Q: The target is cytidine deaminase from Acidobacteriota: MYFNDPQSHAWDALVEAAWQGWEHAHAPYSKFHVGAALLRAGGGIVAGCNVENAAYPSSLCAERTAICAAVAQGMKPGELSALVVVTEAPTLTPPCGACRQVLAEFADDLPILLVNRHHRTLHSLADLLPHAFTVRNLNG

The starting binder is this nanobody: QLQLVESGGGLVQAGGSLRLSCTASGSYAVIGWFRQGPGKEREFVAYILAINGEKYYADSVKGRFTISRDNAKNTLYLQMNSLKSEDTAVYYCAADRTLSGKFRVWGKGTRVTVSS

A: All structures and outcomes here come from computational prediction rather than measurement, so real binding may differ.

Q: Numbering each chain sequentially, would L99V with G101F be a step backward for this binder?

A: Yes, predicted binding worsens sharply. In the starting design, L99 rests against the target's F3, L39 and A82 and forms a backbone hydrogen bond with its S81, while G101 just grazes target M1, F3 and N4. The variant cannot be placed reliably, so its contacts are unknown. Valine may fall short of the hydrophobic patch, or phenylalanine may crowd the target's N-terminus. The starting design remains the template, the best so far on which each round builds.

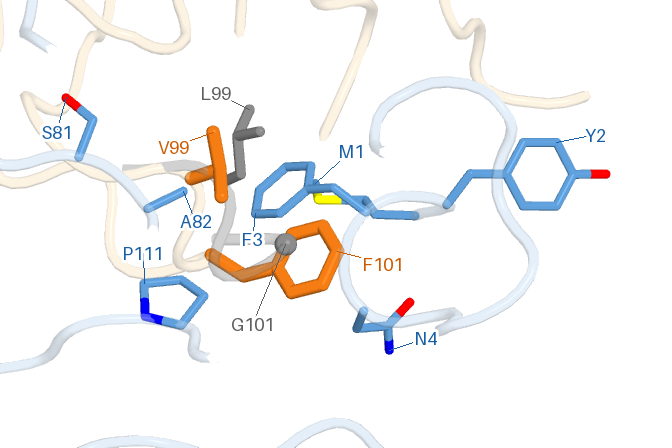
L99V and G101F near target M1, F3, S81 and A82, with old side chains gray, new ones orange and target residues blue. The close-ups each come from a single predicted structure, whose polar contacts are dashed; the text counts only contacts that most of the models share.

Q: Does E54T with K102H strengthen how the binder holds onto the target?

A: No, modelled binding gets much weaker, with no dependable pose. The template's K102 forms a salt bridge with target D109, and E54 only brushes target H9 and A10. Histidine, shorter and mostly uncharged, would probably lose that bridge, though either mutation could be responsible.

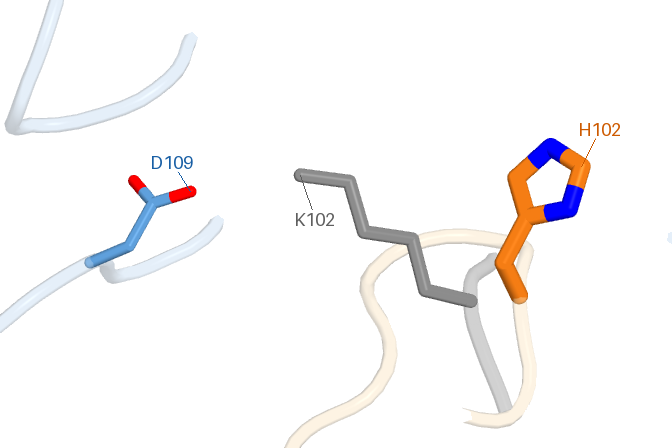
K102H beside target D109, with the variant overlaid on the template's pose.

Q: Is the effect of G101V alone on affinity positive, negative, or null?

A: Negative, by prediction, and the binding position becomes uncertain. Glycine has no side chain, and its spot beside target M1, F3 and N4 may leave no room for a branched one.

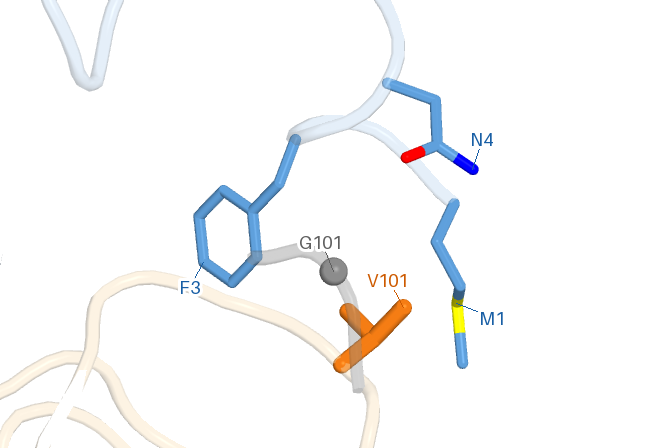
G101V with target M1, F3 and N4.

Q: Is the variant with T98S and S100T a weaker or stronger partner for the target?

A: Weaker, the predictions suggest. Binder T98 leans on target S81 and P111, whereas serine hydrogen-bonds to the backbones of S81 and D109. Binder S100 has only glancing contacts, but as threonine it meets target D109 and P111, and its backbone bonds to N4. Elsewhere, binder R97 reaches target A41 while binder L99 loses target A82. The lost packing may outweigh these gains.

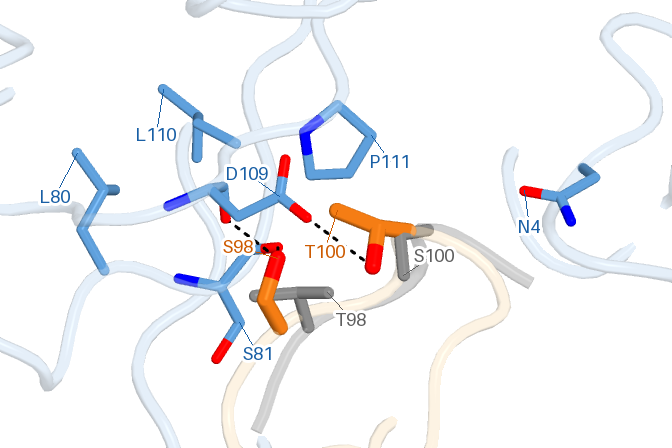
T98S and S100T among target N4, S81, D109 and P111.

Q: Characterise the binding outcome of Y56S with G101Y.

A: Severely impaired binding is predicted, and no trustworthy complex emerges. Serine removes the binder ring that lies against target Y2, while tyrosine adds bulk at the apparently cramped position 101. This round cannot separate the two effects.

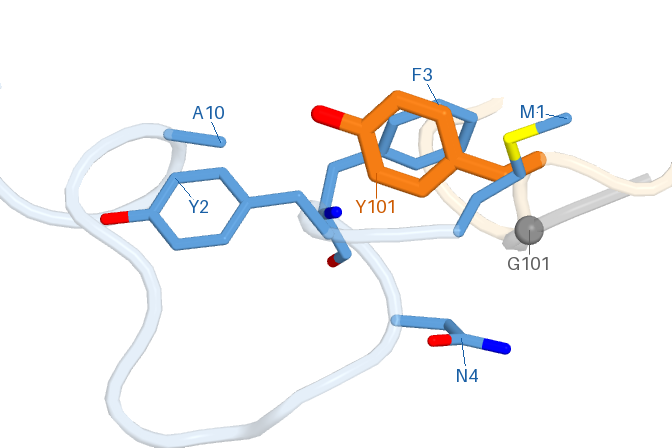
G101Y near target M1, Y2, F3 and N4, with the variant overlaid on the template's pose.

Q: Would T98Y with L99E be a step backward?

A: Yes, a large one in predicted binding, leaving the new contacts unresolved. Glutamate brings a charge to where leucine nestles among target F3, L39 and A82, and burying a charge is usually costly. Tyrosine may also be too large for threonine's place against target S81 and P111.

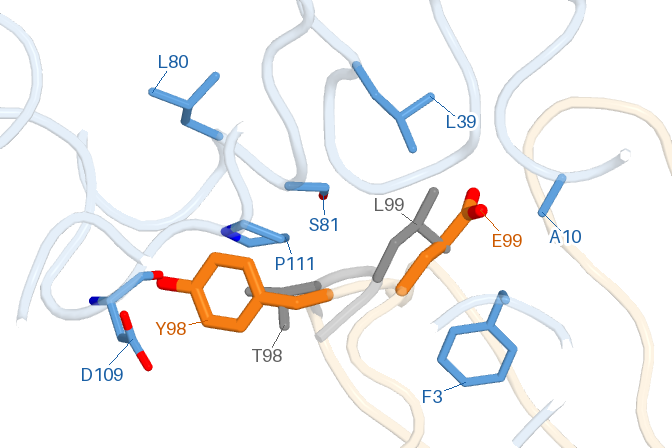
T98Y and L99E overlaid on the template's pose, near target F3, L39, S81 and P111.

Q: Does E54N with R97Y strengthen the binder's hold?

A: No, binding is expected to weaken. The template's E54 is at the fringe of the interface, and R97 bonds to target S81 through its backbone, which tyrosine could in principle also do. Without a reliable pose for the variant, the contacts do not explain the loss.

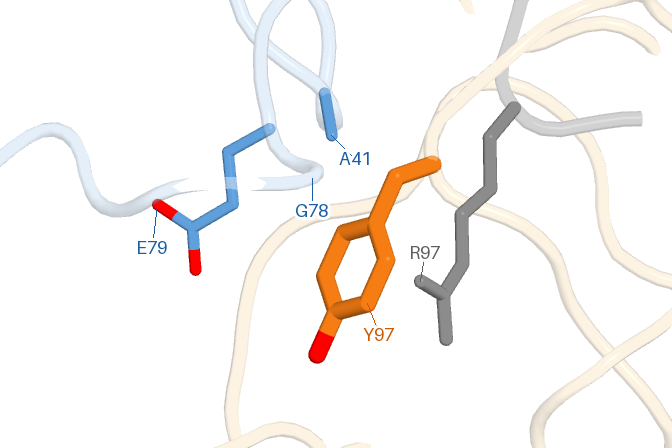
R97Y with target A41, G78 and E79.

Q: Is the effect of G101I on affinity positive, negative, or null?

A: Strongly negative in the prediction, with no convincing fit to the target. Isoleucine is larger than valine and does more harm, which supports the inference that space beside target M1, F3 and N4 is tight.

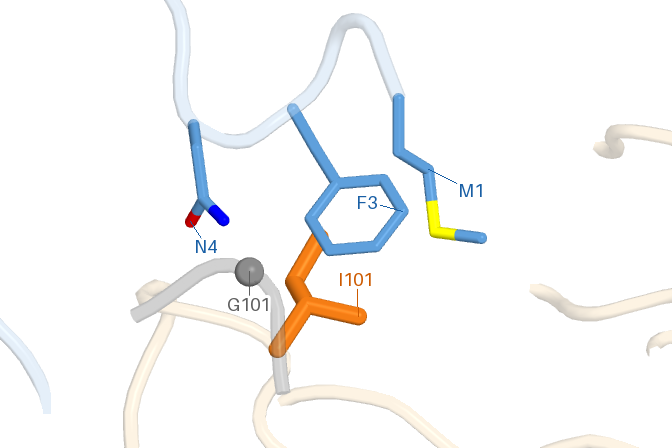
G101I with target M1, F3 and N4.

Q: Is the Y47D variant a weaker or stronger partner?

A: Much weaker, as modelled. Binder Y47 lies against target M1 and F3 and hydrogen-bonds to the backbone of Y2. The variant's placement is uncertain, but a short, charged aspartate seems poorly suited to covering those nonpolar side chains.

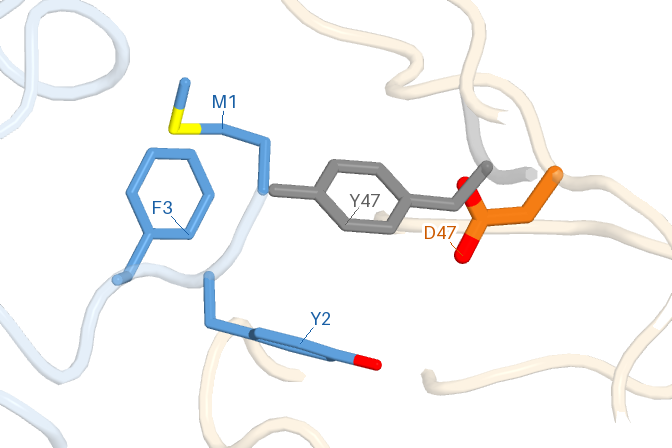
Y47D with target M1, Y2 and F3.

Q: Characterise the binding outcome of Y56E.

A: Improved binding is predicted, so Y56E enters the template. Tyrosine sits against target Y2, whereas glutamate hardly reaches it, and binder Y47 loses its hydrogen bond to that residue's backbone. The gain belongs to this mutation, but the contacts do not account for it.

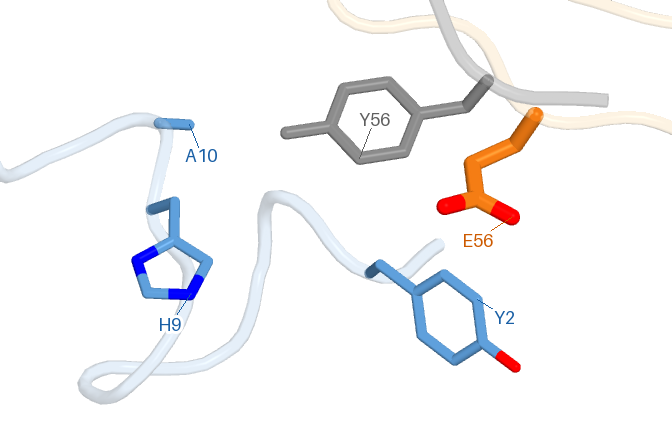
Y56E with target Y2, H9 and A10.

Q: Would V30T with R97W be a step backward from this new template?

A: Yes, computed binding worsens, and neither is kept. Binder position 30 touches target F3 either way. Tryptophan retains the backbone bond to target S81 and adds contact with G78. Binder Y47 regains its bond to target Y2, while binder A50 loses target G42. A hydroxyl beside the F3 ring, or the removal of arginine's charge, could be the cost.

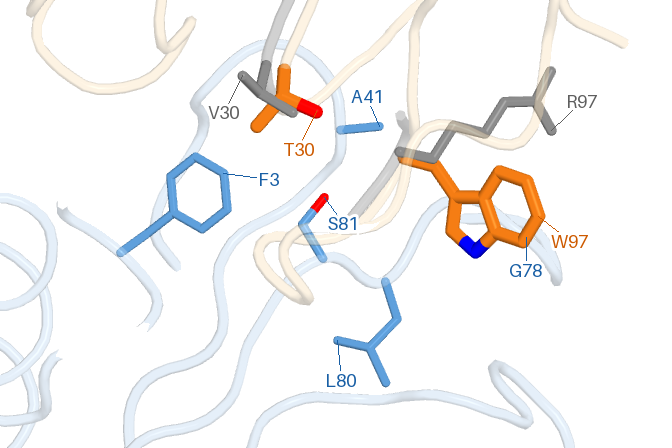
V30T and R97W with target F3, G78 and S81.

Q: Does S27D with I51Y strengthen the hold on the target?

A: Yes, it strengthens predicted binding, and both join the template. Binder I51 contacts target L14, L39 and I45. Tyrosine keeps these, extends to A13 and G43, and hydrogen-bonds to the backbone of A10, so it plausibly suits a hydrophobic patch with a polar edge. Binder D27 keeps serine's contact with target A41 and adds G42, which binder A50 loses. Binder E54 also settles against target A10, and R97 bonds to the backbone of target G78. Neither mutation can take sole credit.

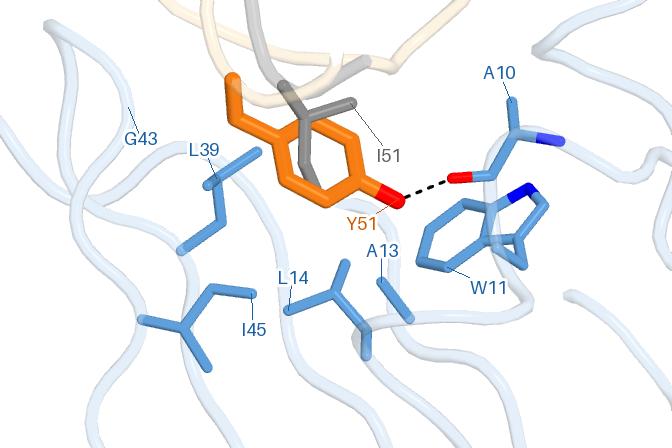
I51Y among target A10, A13, L14, L39, G43 and I45.

Q: Is the effect of reverting with Y51I and E56Y positive, negative, or null?

A: Negative for predicted affinity, so Y51 and E56 stay. Isoleucine retreats to target L14, L39 and I45, and Y56 lacks the steady contact with target Y2 that glutamate makes in this template. Binder E54 loses its hold on target A10, although A50 recovers target G42. D27 does not appear to make up for the paired reversal.

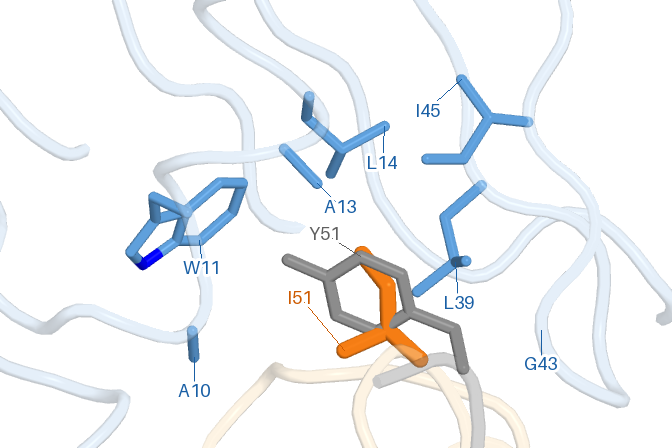
Y51I among target A10, A13, L14, L39 and I45.

Q: Is the variant with A50V and S100M a weaker or stronger partner?

A: Stronger, by prediction, and it becomes the template. Valine reaches target G42, where alanine has no stable contact. Methionine turns serine's faint touches into packing against target D109, L110, P111 and S124. Binder Y47 regains its bond to target Y2. The added coverage apparently outweighs losing binder F34's contact with target M1, R97's bond to target G78 and K102's salt bridge with target D109, though each mutation's share is unknown.

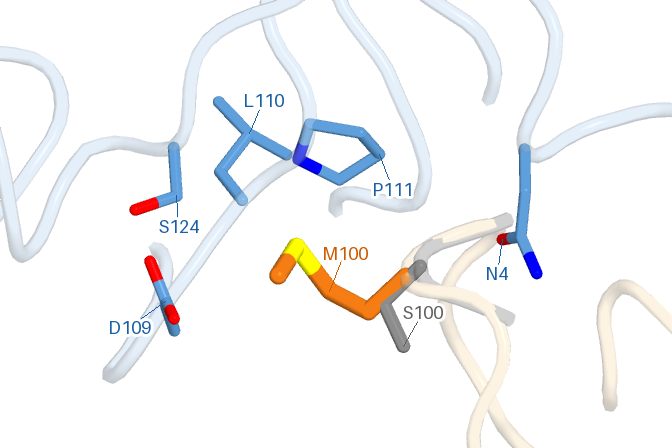
S100M with target D109, L110, P111 and S124.

Q: Characterise the binding outcome of Y28F with E54V.

A: Improved binding is expected, and both are carried forward. Binder position 28 bonds backbone to backbone with target G42 whichever ring it bears. Valine gives up glutamate's hydrogen bond to target A10 but fits against Y2, H9 and A10, suggesting that a compact nonpolar group suits this spot. Binder E56 gains target M1, and R97 now touches and bonds to target G78. The gain belongs to the pair.

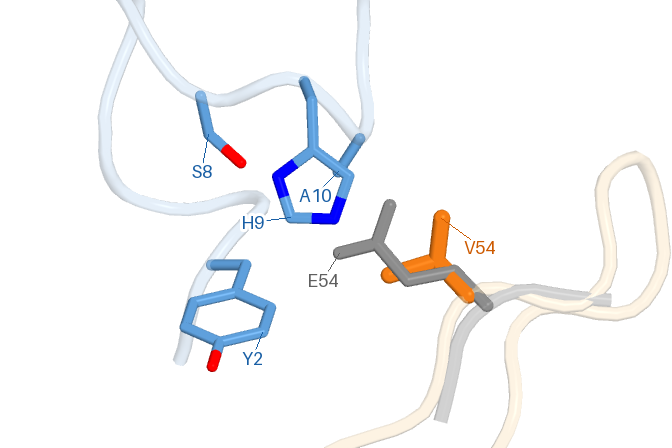
E54V with target Y2, H9 and A10.

Q: Would Y47L be a step backward?

A: No, in predicted binding it is more like standing still, and the template keeps Y47. Leucine holds on to target M1 and rests against Y2, but loses F3 and the backbone hydrogen bond. Binder L49 and L99 gain target Y2, with L99 also reaching target W11. Meanwhile, binder V30 and L49 lose target F3, and binder F103 loses target M1. Set beside Y47D, this suggests that hydrophobic bulk matters more here than the hydrogen bond.

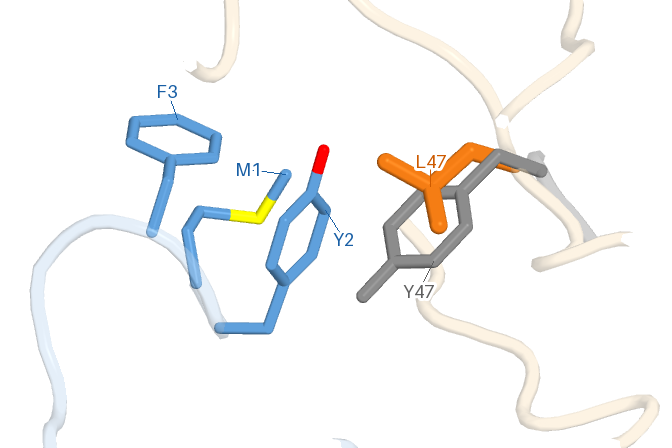
Y47L with target M1, Y2 and F3.

Q: Which design comes out best overall?

A: The one carrying S27D, Y28F, A50V, I51Y, E54V, Y56E and S100M. Its interface is modelled with confidence, and it is predicted to bind far better than the starting nanobody: QLQLVESGGGLVQAGGSLRLSCTASGDFAVIGWFRQGPGKEREFVAYILVYNGVKEYADSVKGRFTISRDNAKNTLYLQMNSLKSEDTAVYYCAADRTLMGKFRVWGKGTRVTVSS

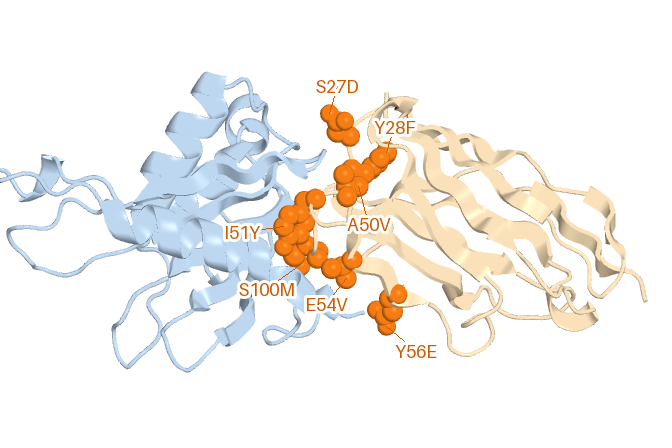
The whole final complex, with the target pale blue, the binder pale orange and side chains that differ from the start as orange spheres.

Q: What does this target want from a binder?

A: The predictions favor nonpolar coverage anchored by hydrogen bonds to the target's backbone. The target's N-terminal M1, Y2 and F3 suit tyrosine or leucine at binder position 47, supported by binder V30, L49 and F103. The hydrophobic surface around target L39 suits the binder's Y51 and L99, while binder F28 and L99 pair their backbones with target G42 and S81, respectively.

They also favor a long, flexible methionine at binder position 100 and compact valines at 50 and 54, though these, like D27, F28 and Y51, are supported only by paired mutations. Glutamate at 56 helps on its own, for unclear reasons.

The clearest things to avoid are a bulky replacement for binder G101 and aspartate at 47. Shortening or charging L99 and replacing R97 or T98 also look unfavorable, on paired evidence. Extra contacts alone are a poor guide, since several variants gain them without any rise in predicted affinity.